# Substitutions in a nanobody modelled against a BrnT family toxin

Target, a bacterial BrnT family toxin: MRFEWDPAKATANERKHKVTFEAAQSVFYDEFAVQFFDDEHSEDEERFLLLGMSSDAKLLLVCHCERERGEVIRIISARKATTREAKFYRGS

Starting binder, a nanobody (VHH): QVQLVESGGALVQPGGSLRLSCAASGFAFRNYLMRWYRQAPGKEREWVAGINGYTGRTSYEDSVKGRFTISRDDARNTVYLQMNSLKPEDTAVYYCAKFELSMDTDPRAYWGQGTQVTVSS

Co-folded model of the target and the binder:
């Protein structure tokens, strides 16, 4: 499993949300992470939301899609989860 | 419209087994996270197990690990909960749920009507 992203979007995301895409990448290794389908943005390309814990102990919501038939994960955006979203992590 | 219909709840003896079913309609079933919750009398609804529709990954609450198995049949739009080694503490109404999240809006959950599981001698 490999990761990619647009460097300009990673810089903008860090400025806006204070979350690096490196931290977002670490969420994919959280065994308790929960993936959701992003209905709103999946017309041309299936997009997903991953709710999980980063290596720096922050609960994040990571927007991503898959490329190369699932071998590559493209990170699109990431932010800290809200309190209401946190309830869906580990079964609230 | 989203519909979730649970079935399979029954009265069973301790140590027994049950298989619950959740028939889903009104959405693209195979892409969604599906979960089982349960609610015992006088208690809050608690999460039991989940299955990711896209990745196939499963997760379980600690007290049911090794005893319960969640699975799905995409051809029948159905989620299952196989419950083995049942204990009186597993007595509850069991609900299945479909979850929706968005980057821009509050999360949303859809619930079925529930099915009663009673474990007693």
């Amino acid at each position: 499993m490999r990761f990619e992203w647009d460097p300009a979007k990673a810089t903008a995301n860090e400025r806006k949300h204070k979350v690096t895409f490196e931290a977002a990448q670490s969420v994919f290794y959280d065994e308790f992470a929960v993936q959701f389908f992003d209905d709103e943005h999946s017309e041309d390309e299936e997009r997903f939301l991953l709710l999980g814990m980063s290596s720096d102990a922050k609960l994040l919501l990571v927007c991503h899609c898959e490329r190369e038939r699932g071998e590559v994960i493209r990170i699109i955006s990431a932010r800290k989860a809200t309190t209401r979203e946190a309830k869906f992590y580990r079964g609230s | 419209q989203v519909q979730l219909v649970e079935s399979g709840g029954a009265l069973v003896q301790p140590g027994g087994s049950l298989r619950l079913s959740c028939a889903a309609s009104g959405f693209a079933f195979r892409n969604y996270l599906m979960r089982w919750y349960r609610q015992a009398p006088g208690k809050e609804r608690e999460w039991v197990a989940g299955i990711n529709g896209y990745t196939g990954r499963t997760s379980y609450e600690d007290s049911v690990k090794g005893r319960f198995t969640i699975s799905r049949d995409d051809a029948r739009n159905t989620v299952y909960l196989q419950m083995n080694s049942l204990k009186p503490e597993d007595t509850a109404v069991y609900y299945c749920a479909k979850f929706e999240l968005s980057m821009d809006t509050d999360p949303r959950a859809y619930w079925g009507q529930g099915t009663q599981v009673t474990v007693s001698s």

The site combines a largely hydrophobic sheet surface on the target (V34, F36, F37, L49, L61) with a helix bearing R84, E85 and F88 and an acidic loop containing D39 and E40. The binder's CDR1 and CDR2 lie along the target strand from V34 to F37, while CDR3 meets both sheet and helix. Numbering is sequential along each chain and follows no antibody scheme.

All structures and outcomes here come from computational prediction, and none is measured in an experiment. Each round is compared with its parent, the best design up to that point.

## Round 1

The binder takes L33M, F99Y, S102V and P107H, and is predicted to bind worse. In the parent, L33 rests on target V34 and F36, while F99 and P107 share target F88. More polar rings may suit that aromatic surface poorly, but the variant has no reliable pose to confirm this. The parent is retained.

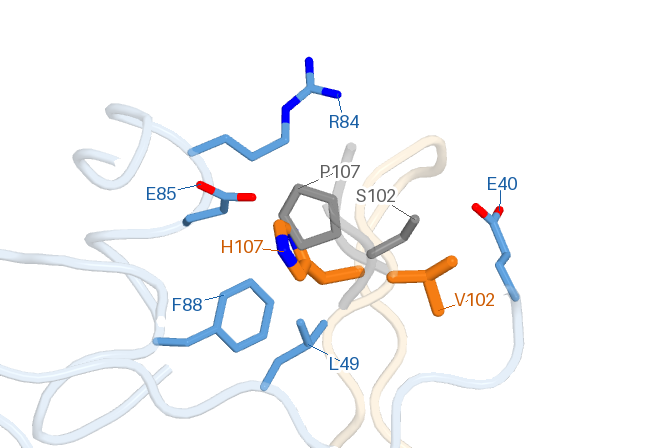
S102V and P107H near target E40, R84, E85 and F88, with old side chains gray, new ones orange and target residues blue. In every panel, a dashed line is a polar contact in that particular model; a bond that most other predictions lack is treated as absent in the text.

## Round 2

N52E with F99M is strongly favored by the calculation, and both are carried forward. Binder E52 preserves the hydrogen bond to the backbone of target Q35 and adds packing against that residue. Binder M99 still meets target F88. Nearby, binder L101 gains target L51, and binder E100 no longer sits close to the like charge of target D39. A flexible methionine may let CDR3 settle more comfortably, although neither substitution is tested alone.

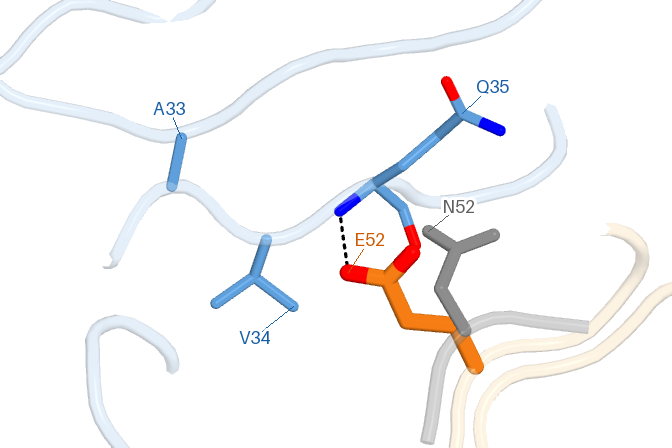
N52E beside target A33, V34 and Q35.

## Round 3

With R35A, L101D, S102E and P107N, the modelled interface deteriorates sharply, and the set is discarded. No dependable pose emerges, but the parent suggests several costs. Alanine cannot replace the hydrogen bond from binder R35 to the backbone of target F88. Aspartate would put a charge among target F36, L51 and L61, and glutamate would face target E40, which the serine hydrogen bonds.

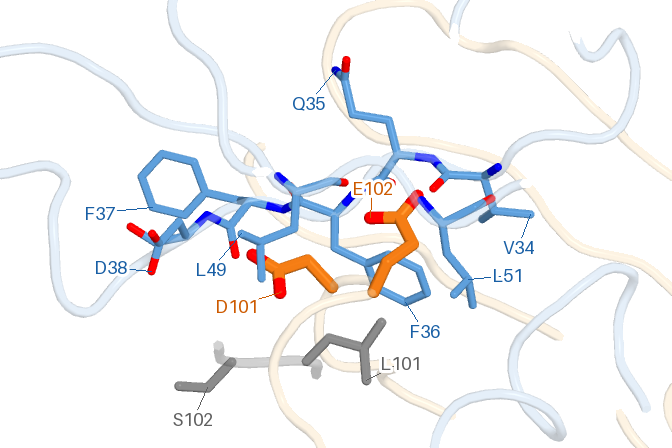
L101D and S102E, overlaid on the parent's pose, with target F36, F37, L49 and L51.

## Round 4

The pair N31I and R35K scores far below the parent and is dropped. Binder I31 maintains the contact with target F37, but K35 loses the hydrogen bond to the backbone of target F88. New framework contacts with target S92 do not compensate. Lysine conserves the charge, so arginine's reach and hydrogen-bonding geometry probably matter here.

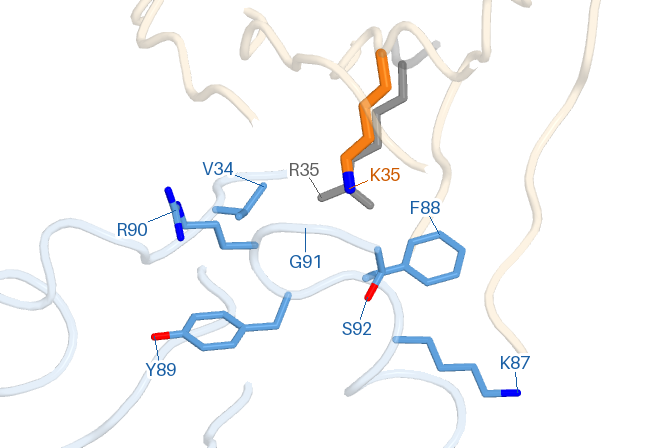
R35K with target V34 and the segment from K87 to S92.

## Round 5

Combining N31Y, L33V and Y54G leaves predicted binding about the same, so the parent stands. Removing the binder's Y54 ring gives up packing on target F48 and a hydrogen bond to target E46, but the new Y31 bonds to E46 instead. Binder V33 keeps target V34 and F36. Gains and losses may cancel.

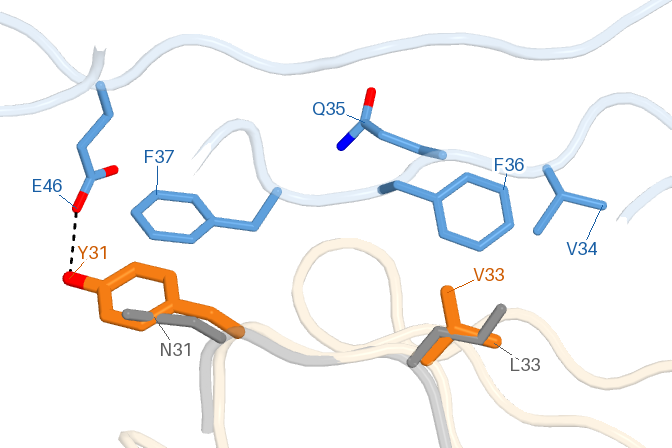
L33V and N31Y with target V34, F36, F37 and E46.

## Round 6

The variant with F29V, N31L and L33V is predicted to bind more tightly and becomes the parent. Binder position 29 has no steady target contact before or after, and L31 only grazes target F37, where asparagine packed. The smaller V33 still covers target V34 and F36, while binder R35 gains packing on target F88. These modest shifts do not clearly explain the improvement.

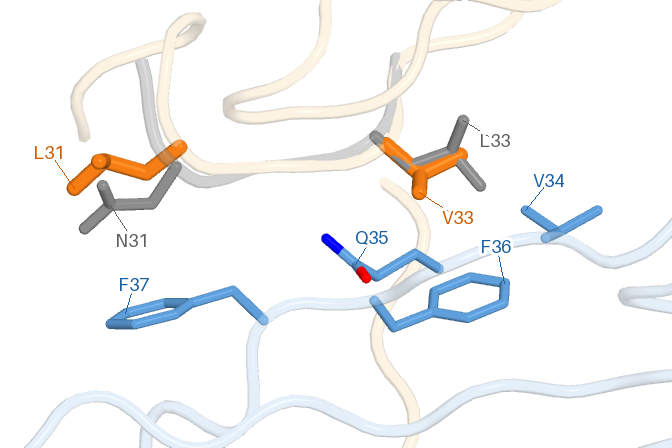
L33V and N31L along target V34 to F37.

## Round 7

E52S together with E100Y is strongly disfavored, and neither is kept. The variant cannot be placed on the target with confidence. In the parent, E52 lies against target V34 and Q35 and bonds to the Q35 backbone, whereas E100 is peripheral. Serine may be too short to hold the strand, though the tyrosine could also contribute.

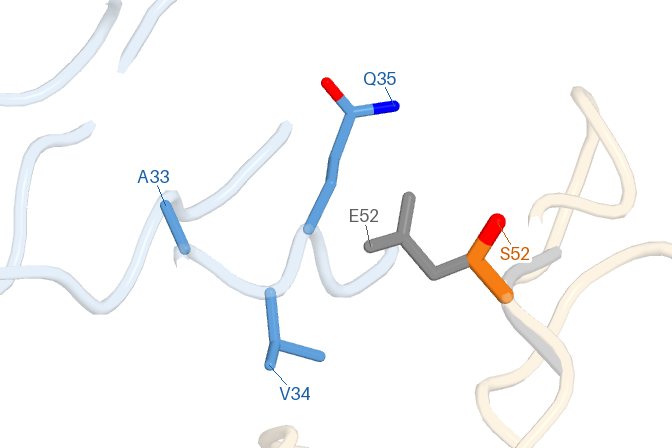
E52S, overlaid on the parent's pose, beside target A33, V34 and Q35.

## Round 8

After L31R, M99L, L101M and R108E, the modelled interface improves, and all four pass into the new parent. Binder R31 restores packing on target F37, and L99 reaches target F36 as well as F88. Binder M101 keeps both rings while exchanging target L51 for L49, L61 and E85. Binder position 108 stays marginal. Fuller packing between sheet and helix is a plausible explanation for the combined gain.

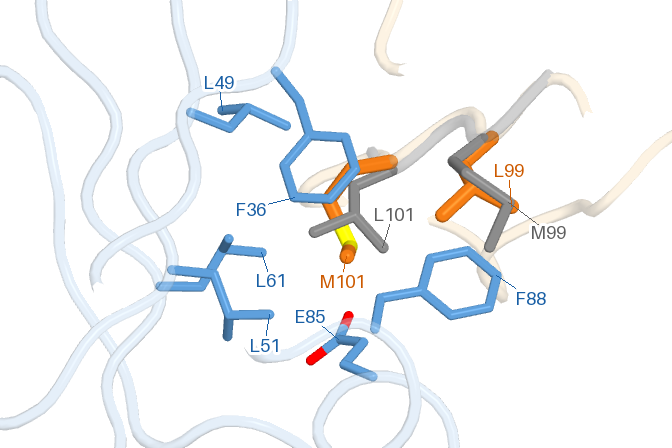
L101M and M99L among target F36, L49, L51, L61, E85 and F88.

## Round 9

A variant carrying R35Q, T55N and R57G is predicted to bind more weakly and is set aside. Both binder arginines lose hydrogen bonds to the target backbone, R35 at F88 and R57 at A33, and the packing of R35 also disappears. Position 55 only brushes target Q35 in either form, so the arginines are the likelier source of the loss.

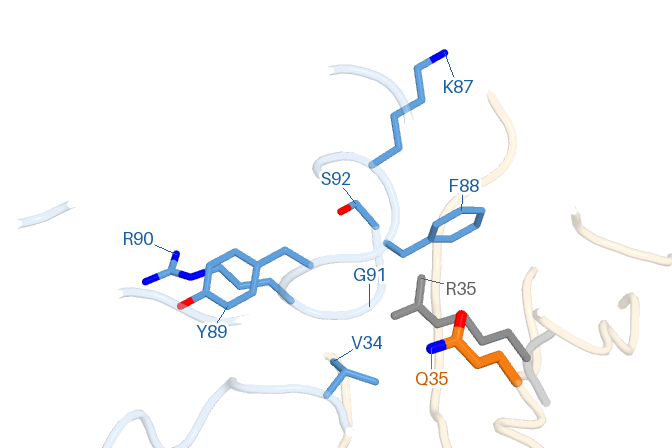
R35Q with target V34 and the segment from K87 to S92.

## Round 10

R31I plus Y54V scores about level with the parent, which is retained. Binder I31 lies on target F37 as arginine does. Binder V54 keeps target F48 but loses F37 and the hydrogen bond to E46, suggesting that these tyrosine contacts contribute little.

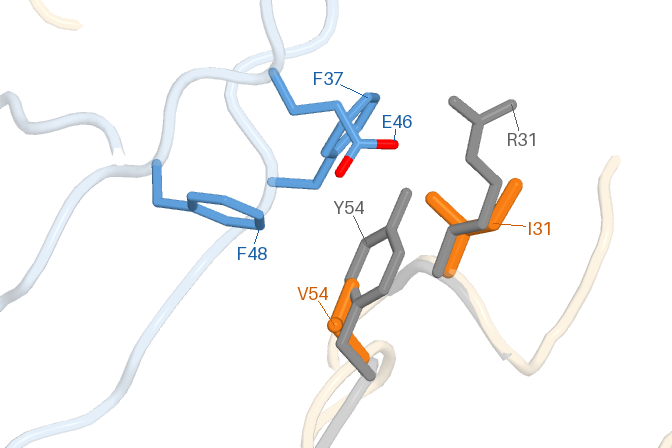
Y54V and R31I with target F37, E46 and F48.

## Round 11

The calculation disfavors the set E52S, E100Y, S102R and P107G, leaving the parent in place. Binder R102 forms a salt bridge with target E40, and G107 trades proline's packing for backbone hydrogen bonds to target R84 and E85. However, binder S52 loses the bond to target Q35, and Y100 finds no steady partner. The overlap with round 7 implicates E52S, E100Y or both.

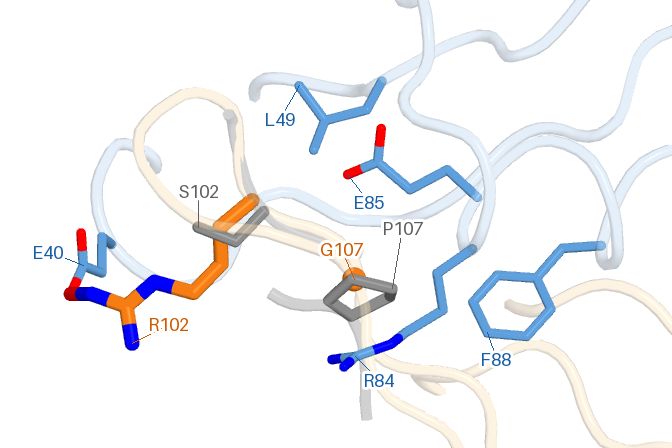
S102R and P107G near target E40, R84, E85 and F88.

## Round 12

P107G and E108A make no appreciable difference to predicted binding and are not adopted. Binder G107 again replaces packing on the target helix with backbone hydrogen bonds to R84 and E85, while binder A108 remains at the margin. Glycine thus appears tolerated and is an unlikely cause of the loss in round 11.

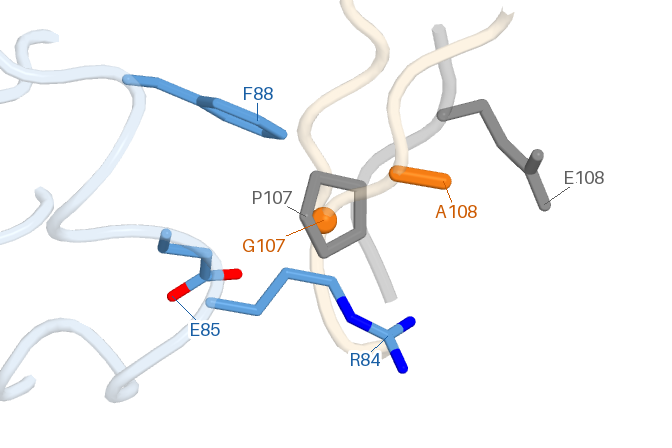
P107G and E108A beside target R84, E85 and F88.

## Round 13

With Y54G, L99Q, E100Y and M101L, the nanobody is predicted to bind far worse, and the parent continues. Binder G54 leaves the interface, Q99 loses target F36, and L101 gives up target L49, L61 and E85 for L51. A hydrogen bond from binder Y100 to target E40 does not offset this. Polar glutamine in an aromatic patch is one suspect, but E100Y also recurs from earlier disfavored sets.

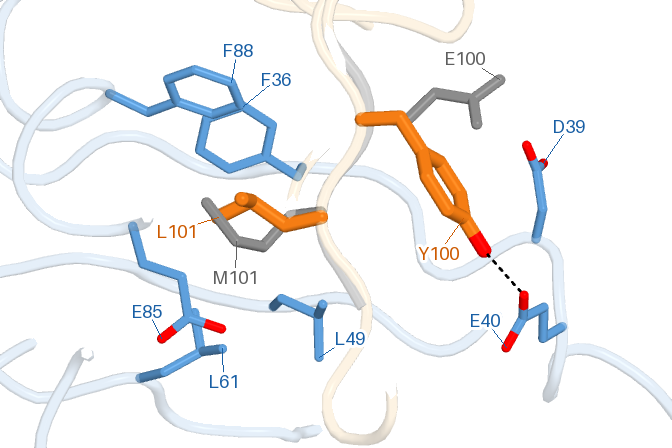
M101L and E100Y with target F36, D39, E40, L49, L61 and F88.

## Round 14

The calculation is roughly indifferent to E100M with A109I, so neither is taken up. Binder M100 only skims target D39 and F88, while I109 now packs against F88. Extra hydrophobic contact at this edge seems to add little.

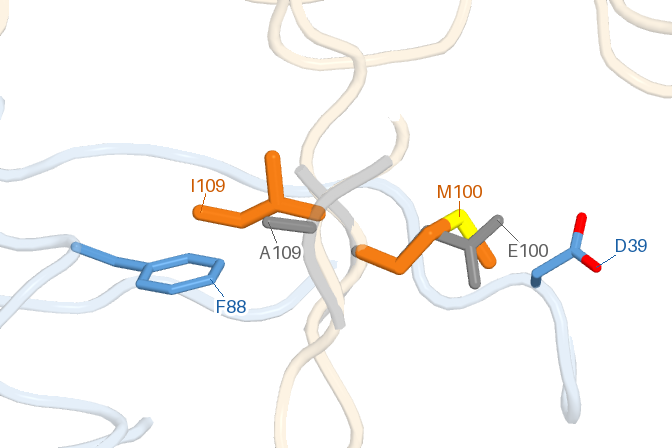
E100M and A109I near target D39 and F88.

## Round 15

M101L paired with T105G scores much like the parent, which stays. Binder L101 exchanges target L49 and L61 for L51 while keeping F36, E85 and F88, and binder position 105 has little contact either way. M101L alone therefore seems unlikely to account for round 13.

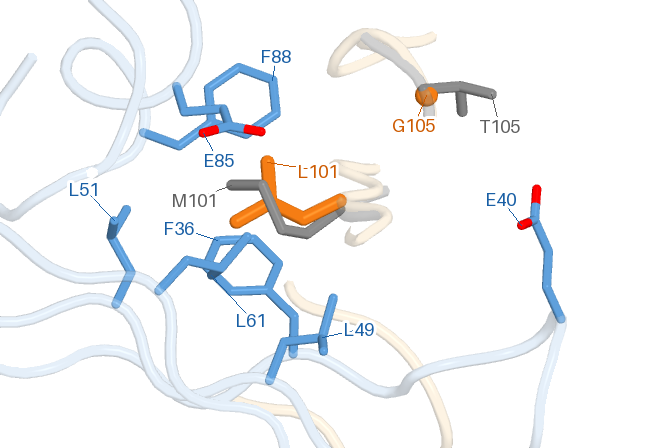
M101L and T105G with target F36, L49, L51, L61, E85 and F88.

## Round 16

Introducing V33W, R57M, S102R and D104Y makes the modelled interface deteriorate markedly, and the set is rejected. Binder W33 adds contact with target F88, and Y104 removes a like charge near target E40. Binder R102 swaps the bond to target E40 for a backbone bond to R79. Yet binder positions 35, 52 and 57 all lose their hydrogen bonds to the target backbone, perhaps partly because the bulky tryptophan displaces its neighbors.

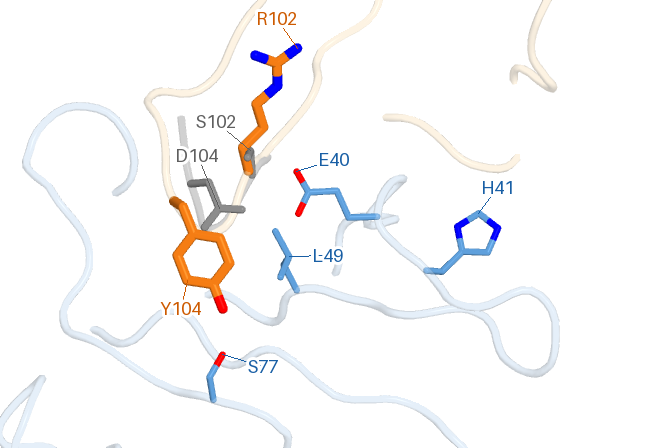
S102R and D104Y with target E40, H41, L49 and S77.

## Round 17

Y54F and M101I leave predicted binding essentially unchanged, and the parent is kept. Binder F54 still meets target F37 and F48 but lacks the hydroxyl that bonds to E46. Binder I101 retains methionine's partners except target F88, again suggesting latitude among aliphatic side chains.

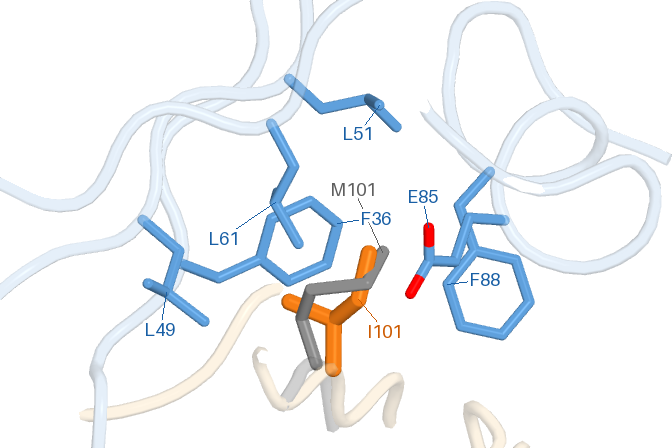
M101I among target F36, L49, L51, L61, E85 and F88.

## Round 18

The combination of E52R, L99S, M103Y and P107N scores far below the parent and is not carried forward. Its pose is uncertain, so only the parent offers clues. There, M103 nestles among target L49, L61, C63, S77 and R79, where a rigid tyrosine may not fit. Serine and asparagine would replace nonpolar contacts with target F88, and arginine reverses the charge beside target Q35.

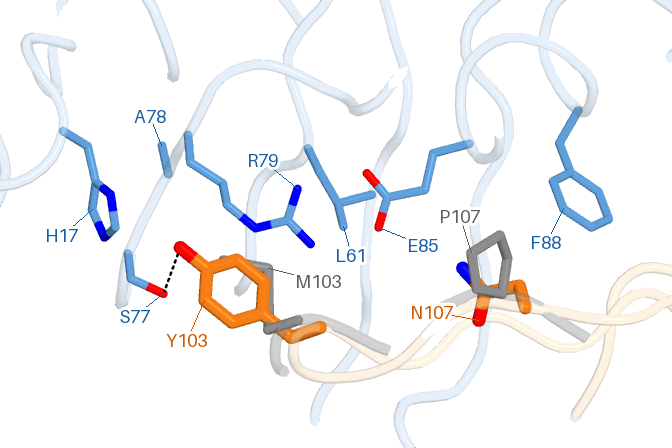
M103Y and P107N with target L61, S77, R79, E85 and F88.

## The best design and what the target favors

The best design is the round 8 variant, which is predicted to bind far better than the start. It carries F29V, N31R, L33V, N52E, F99L, L101M and R108E.

Final sequence: QVQLVESGGALVQPGGSLRLSCAASGFAVRRYVMRWYRQAPGKEREWVAGIEGYTGRTSYEDSVKGRFTISRDDARNTVYLQMNSLKPEDTAVYYCAKLEMSMDTDPEAYWGQGTQVTVSS

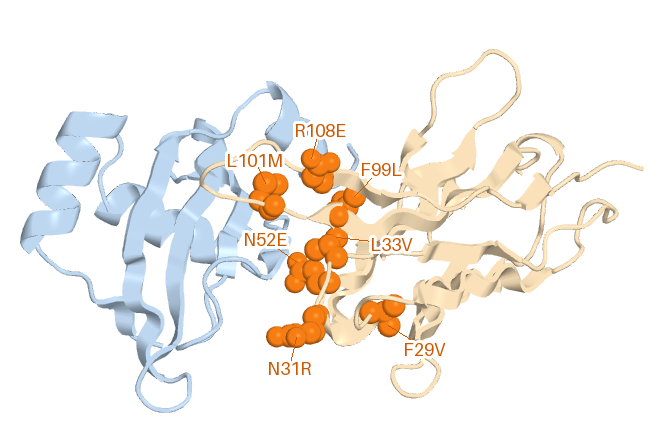
The final complex, with the target pale blue, the binder pale orange and side chains that differ from the start as orange spheres.

The predictions favor moderately sized nonpolar side chains over target F36, L49, L61 and F88. On the binder, this means valine at 33, leucine or methionine at 99, and methionine, leucine or isoleucine at 101. M103 extends this core across the sheet, while proline or glycine at 107 meets the helix, beside the unvaried salt bridge from D106 to target R84.

Around the core, the favored designs hydrogen bond to the target backbone through binder R35 and E52, with R57 a possible further support. Binder positions 31 and 54 are more permissive.

The calculation disfavors sets that replace binder R35 or E52, put polar residues at 99 or 101, or introduce large aromatics at 33, 100 or 103. Because every round changes several residues, each of these preferences remains an inference from combinations.